# Interface mutations in a nanobody designed against profilin

The target is profilin: MNQIQVLLHTALIDSGHIEKCGLLIRDTSEIKTTSVGYKLEQSDVDTLVNAFNQPTALRKKGLYFNEVYYTCIRADNESIYAKENNRGLILIKTKVYILFGTFNDRMNPAIAIEAIEKLGDYFKAKEQQ

The starting nanobody, numbered sequentially along its chain, is: QVQLQESGGGLVQAGGSLRLSCTTSGFTSSILYLSWFRQAPGEEREFVGRILEINGVTRYADSVKGRFTISRDNAKNTFYLQMNSLKTEDTAVYYCAAGAFDNDDLYWGQGTQVTVSS

Computed backbone of the complex, before any changes:
């Protein structure tokens, strides 16, 4: 397990409220890393990376990700929260990365959102240095 | 040169306490987390616990949970392992290891011996 993957697991997965997560490179639409065992298709990577580039379409149509249509609940320049029933998708944009996580119906959305936002803030702070 | 140096090891009676330190230096990229490992004679190195740089979140192996605590001095490049209620089976060489951004390898310290006598 690489060191960023250890960070994702300890900060997000091990909280019990993030099911899958990953870190994507904005400029190249490449996977930096994902949670263990998560196979993320390139079309889904492209969807997440481009989500912040088309805010009107995002708010009207939501996101089609991992064969699920998510409705946009909340979006600003640096964060997106989307839901399908009791499942959720959270995206955080930093200078270099898209950080994302999912949660399922047995997980607490507020705890999931807080965990991923704190990790996103960490990456933003390190990018300023 | 990246360096991690453990200190504070020694001989202690069962039921006693000991605090180990890990001093870090020479990192050019950010430390993401620090882990403690231990290795008893004839055993494989085992995970003891981890602390994240970002928020101080910790995780412990079941064998030490409730007895060991990892902390950091925010003003210094130093991490601590507080070991309480020590048992003879805690006897091992203790290592700190750091994960850093953009490096797939852990950085390891030299180790410090902890011996718990009955």
């Amino acid at each position: 397990m690489n060191q960023i993957q250890v960070l994702l697991h300890t900060a997000l997965i091990d909280s019990g409220h993030i099911e899958k997560c990953g870190l994507l490179i904005r400029d190249t639409s490449e996977i930096k890393t994902t949670s263990v065992g998560y196979k993320l298709e390139q079309s889904d990577v492209d969807t997440l990376v481009n989500a912040f580039n088309q805010p009107t379409a995002l708010r009207k149509k939501g996101l089609y990700f991992n064969e699920v249509y998510y409705t946009c609940i909340r979006a600003d320049n640096e964060s997106i929260y989307a839901k399908e029933n009791n499942r959720g998708l959270i995206l955080i944009k930093t200078k270099v990365y898209i950080l994302f996580g999912t949660f399922n119906d047995r997980m607490n959305p507020a705890i999931a959102i807080e965990a991923i936002e704190k990790l996103g803030d960490y990456f933003k702070a390190k990018e300023q240095q | 040169q990246v360096q991690l140096q453990e200190s504070g090891g020694g001989l202690v009676q069962a039921g006693g306490s000991l605090r180990l330190s890990c001093t870090t230096s020479g990192f050019t990229s950010s430390i993401l987390y620090l882990s403690w490992f231990r290795q008893a004679p004839g055993e494989e190195r085992e995970f003891v616990g981890r602390i994240l740089e970002i928020n101080g979140v910790t995780r412990y192996a079941d064998s030490v949970k409730g007895r060991f605590t990892i902390s950091r001095d925010n003003a210094k490049n130093t991490f601590y392992l507080q070991m309480n209620s020590l048992k003879t089976e805690d006897t091992a060489v203790y290592y700190c290891a750091a994960g850093a951004f953009d490096n797939d390898d852990l950085y390891w310290g030299q180790g410090t011996q902890v011996t718990v006598s009955s």

All structures here are computed, and every statement about binding rests on a prediction of the interface, not on a measurement.

## Positions 54 and 33 against the target helices

The first step, I54->H in the nanobody's CDR2, leaves predicted affinity about the same. Isoleucine rests against profilin's L119 and Y122, and histidine keeps both while also reaching K118. The added contact brings no evident benefit, so the starting design remains the running best.

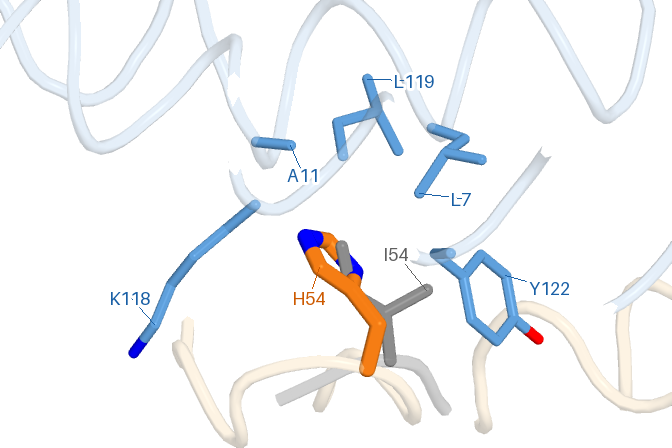
I54->H, with the old side chain in gray, the new one in orange, and profilin's L7, A11, K118, L119 and Y122 in blue. The close-ups each come from a single predicted structure, whose polar contacts are dashed; the text counts only contacts that most of the models share.

Y33->R, in CDR1, is expected to reduce affinity. Tyrosine lies against target residues Q3 and V6 and forms a hydrogen bond with Q3, whereas the arginine variant cannot be placed reliably on profilin. A flexible, charged chain may be a poor substitute for the ring, and the mutation is dropped.

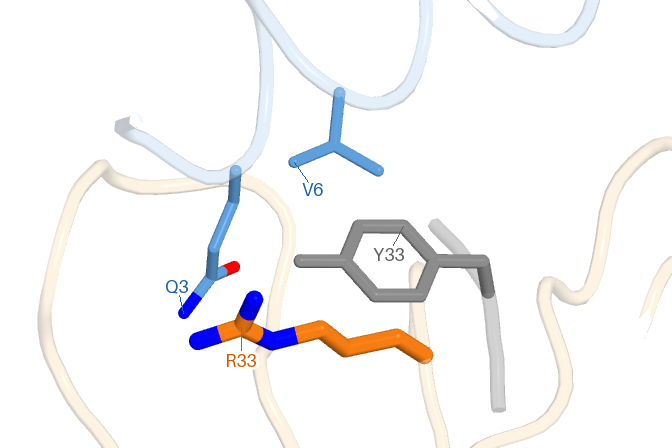
Y33->R beside profilin's Q3 and V6.

With I54->F, predicted affinity rises sharply. Phenylalanine retains isoleucine's contacts with the target's L119 and Y122 and adds L7, A11 and K118. The flat, nonpolar ring thus spans helices from both ends of the profilin chain, and probably fills the space between them more completely than isoleucine or the more polar histidine. This design becomes the running best.

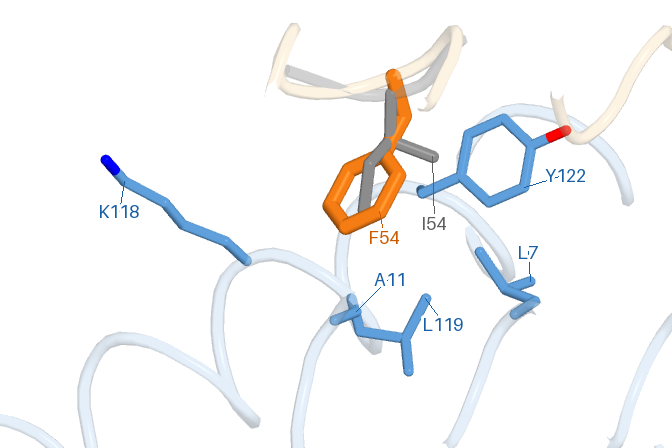
I54->F among target residues L7, A11, K118, L119 and Y122.

Y33->R is then made on the F54 background, and the modelled interface deteriorates severely. Where tyrosine engages profilin's Q3 and V6, arginine again yields no trustworthy arrangement of the complex, leaving no new contacts to interpret. Y33 stays.

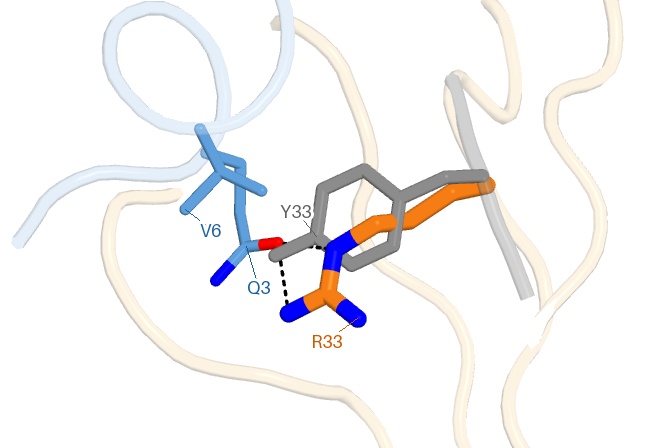
Y33->R in the F54 design, with target residues Q3 and V6.

## CDR1 and CDR3 around profilin's K126 and Q3

The next step, S30->D in CDR1, is expected to enhance affinity. Serine only grazes the target's Y122 and K126, while aspartate accepts a hydrogen bond from Y122 and forms a salt bridge with K126. Pairing a carboxylate with the lysine's positive charge plausibly explains the gain, even though the nanobody's L106 loses its contact with profilin's Q3. D30 joins F54 in the running best.

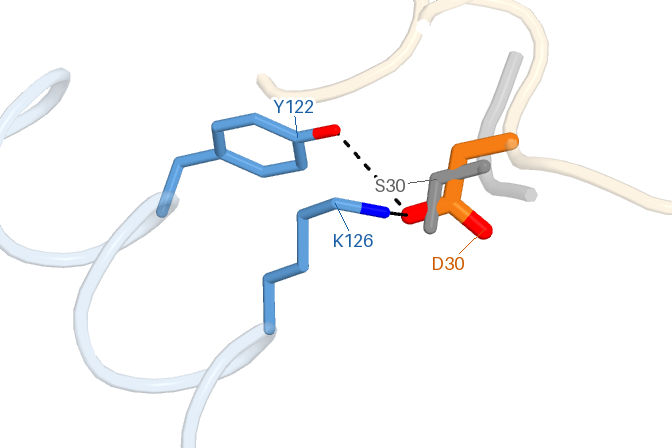
S30->D next to profilin's Y122 and K126.

Predicted affinity holds steady after N103->S in CDR3. Asparagine and serine alike merely brush the target's Q3, so exchanging these small polar residues seems to alter little at the interface. The running best keeps N103.

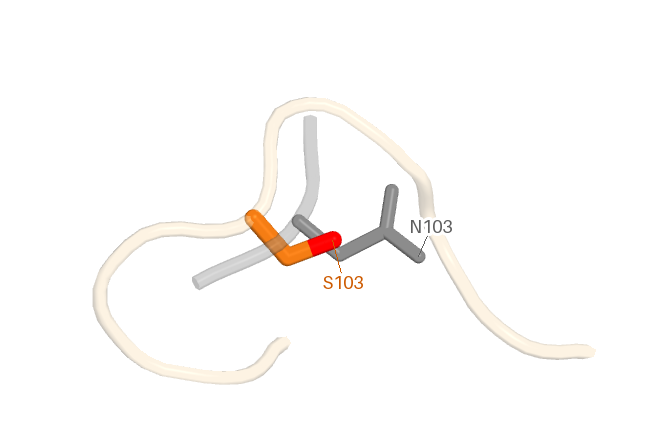
N103->S, with no target residue near enough to be drawn.

When F101->H is made in the same loop, predicted affinity falls. Phenylalanine sits against profilin's I4 and K126, but histidine retains only a marginal contact with I4. The smaller, more polar ring presumably covers this surface less well, and F101 is retained.

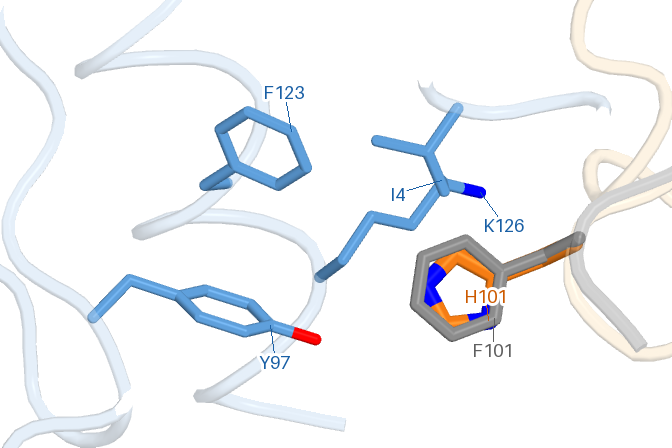
F101->H with target residues I4, Y97, F123 and K126.

D105->G, also in CDR3, makes no appreciable difference to predicted affinity. Aspartate is scarcely in contact with profilin's Q3, whereas glycine makes a backbone hydrogen bond to it. Glycine's greater flexibility could offset that bond, although the contacts alone do not explain the result. The mutation is not carried forward.

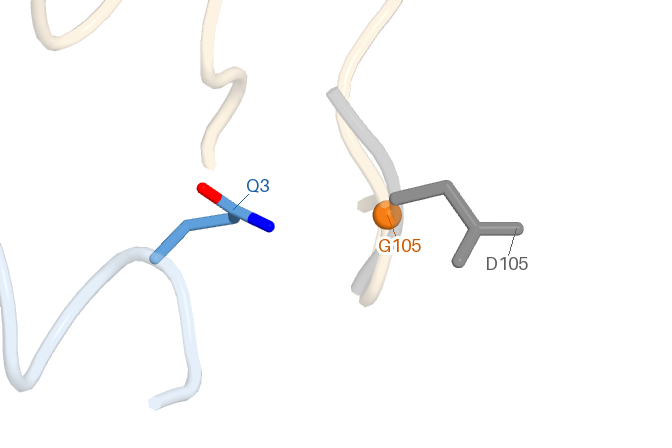
D105->G near profilin's Q3.

## CDR2 between the helices

The reversion F54->I, now with D30 present, is expected to reduce affinity greatly. In this model isoleucine touches the target's L7 and Y122 but gives up phenylalanine's contacts with A11, K118 and L119. The charge pair in CDR1 apparently cannot compensate for that lost packing, and the running best is unchanged.

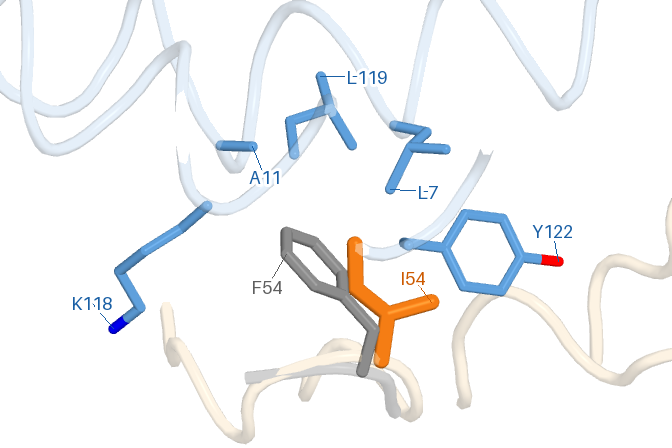
F54->I among profilin's L7, A11, K118, L119 and Y122.

After F54->W, predicted affinity falls steeply. Tryptophan still meets target residues K118, L119 and Y122, but loses L7 and A11 on the N-terminal helix. Its larger ring system may be unable to settle where phenylalanine does, which suggests that fit matters more here than size or aromatic character alone. F54 is kept.

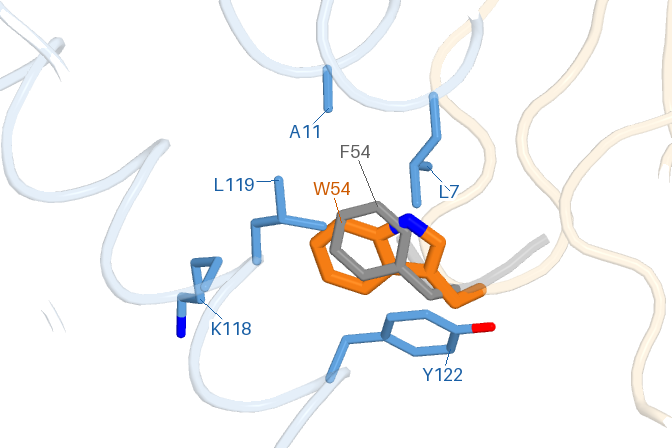
F54->W with L7, A11, K118, L119 and Y122 of the target.

## The loops along profilin's N-terminal helix

The modelled interface improves with Y33->F in CDR1. Removing the hydroxyl removes the hydrogen bond to profilin's Q3, yet the ring stays against Q3 and V6, and the nanobody's L106 regains its contact with Q3. The ring therefore appears to be the useful part of tyrosine; a hydroxyl must shed water to enter an interface, and its hydrogen bond need not repay that cost. F33 enters the running best alongside D30 and F54.

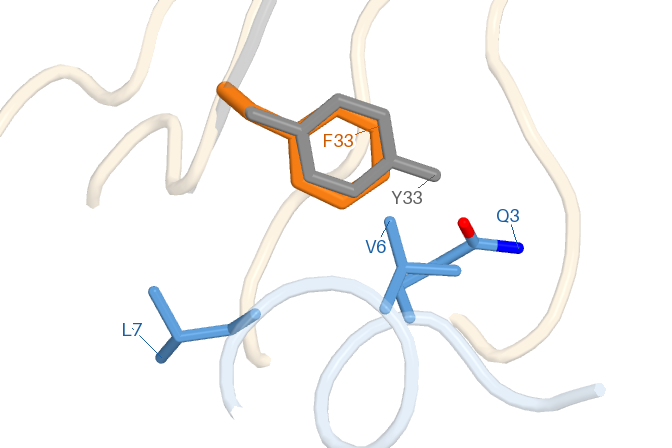
Y33->F beside target residues Q3, V6 and L7.

F33->T follows, and predicted affinity falls. The short threonine hardly reaches the target's Q3 and V6, which phenylalanine covers, and the nanobody's R50 loses a hydrogen bond to profilin's T10. Elsewhere, nanobody D30 recovers a hydrogen bond to target Y122 and nanobody L32 picks up target L7, but these gains seem insufficient to replace the ring. The mutation is set aside.

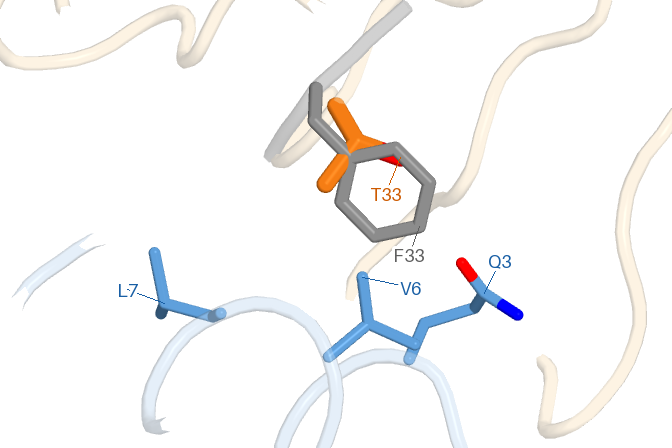
F33->T beside profilin's Q3, V6 and L7.

In CDR2, L52->N is expected to reduce affinity substantially. Leucine lies across profilin's L7, T10 and A11, while the asparagine variant has no dependable modelled position on the target. The two side chains are similar in size, so the likely difficulty is a polar amide facing a largely nonpolar patch. L52 remains.

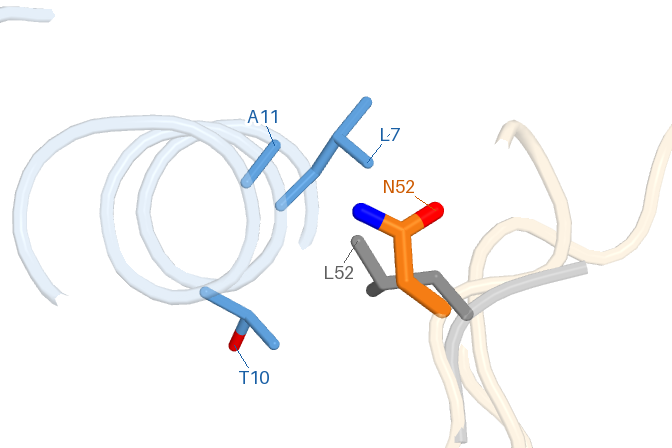
L52->N, with the variant laid onto the earlier design's pose beside target residues L7, T10 and A11.

With L32->Y in CDR1, the modelled interface deteriorates markedly. Tyrosine preserves leucine's contacts with the target's Q3, I4 and Y122 and adds L7, but the nanobody's F101 comes away from profilin's I4 and K126. The bulkier residue may crowd F101, so that a local gain costs packing in another loop. The running best keeps L32.

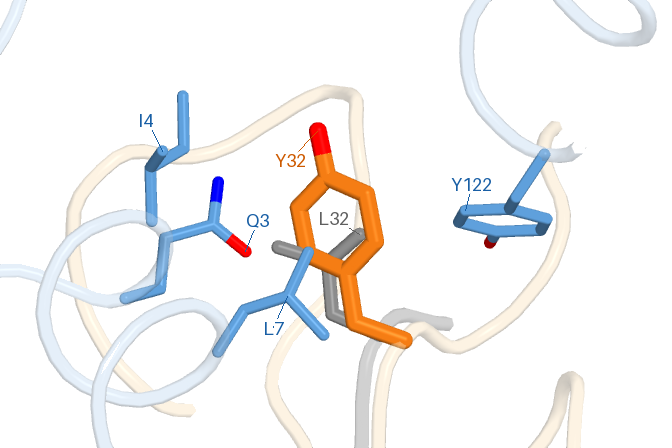
L32->Y among profilin's Q3, I4, L7 and Y122.

D104->H in CDR3 leaves predicted affinity essentially level. Both residues make a backbone hydrogen bond to the target's Q3, and histidine also leans on N2. A main-chain bond can survive a change of side chain, which may explain the tolerance. The mutation is not adopted.

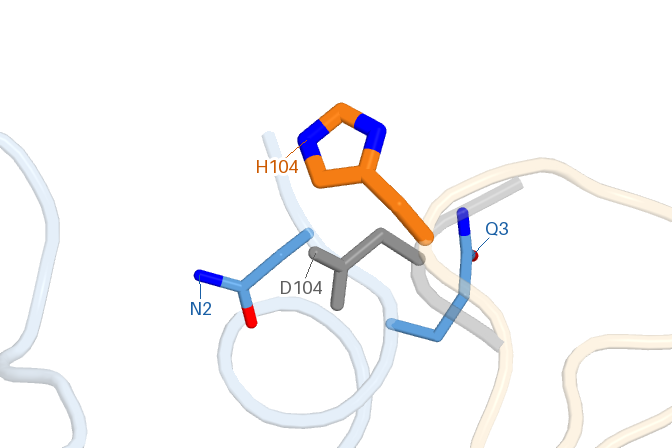
D104->H next to target residues N2 and Q3.

## The interface as a whole

The best design overall carries S30->D, Y33->F and I54->F. Its interface is modelled with confidence, and its predicted affinity is far above that of the starting nanobody.

Its sequence is: QVQLQESGGGLVQAGGSLRLSCTTSGFTSDILFLSWFRQAPGEEREFVGRILEFNGVTRYADSVKGRFTISRDNAKNTFYLQMNSLKTEDTAVYYCAAGAFDNDDLYWGQGTQVTVSS

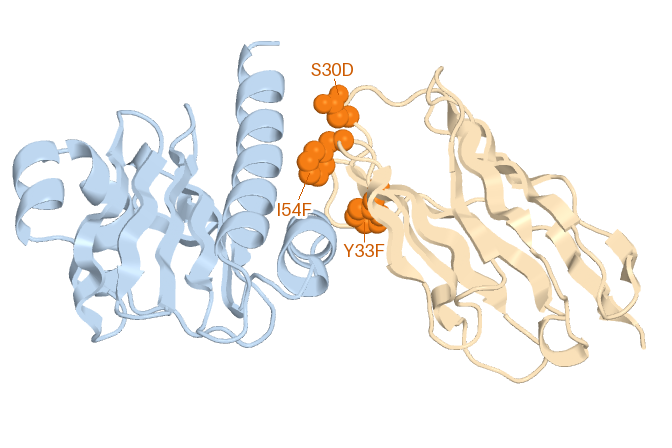
The final complex, with profilin in pale blue, the nanobody in pale orange, and the side chains that differ from the start as orange spheres.

Against this profilin surface, the predictions favor closely fitted nonpolar side chains across the N-terminal and C-terminal helices. Nanobody position 54 does best with phenylalanine, the only residue tried there that reaches the target's A11 as well as L7, K118, L119 and Y122. Phenylalanine is also preferred at position 33, over profilin's Q3 and V6, and at position 101, which meets profilin's I4, Y97, F123 and K126 in the final model. Leucines at nanobody positions 32 and 52 complete this core.

Around the core, the models favor aspartate at position 30, whose salt bridge to the target's K126 persists in the final design although its hydrogen bond to Y122 does not. Nanobody R59 pairs with target D14, and nanobody R50 bonds to target T10, but neither arginine is tested by mutation. CDR3 positions 103 to 105 tolerate the substitutions tried without benefiting from them.

The predictions argue against arginine or threonine at nanobody position 33, asparagine at 52 and histidine at 101. They also disfavor both the smaller isoleucine and the larger tryptophan at 54, and the added bulk of tyrosine at 32. An extra contact or hydrogen bond is not enough in itself: the favored side chain fits its own patch of profilin and leaves the rest of the core in place.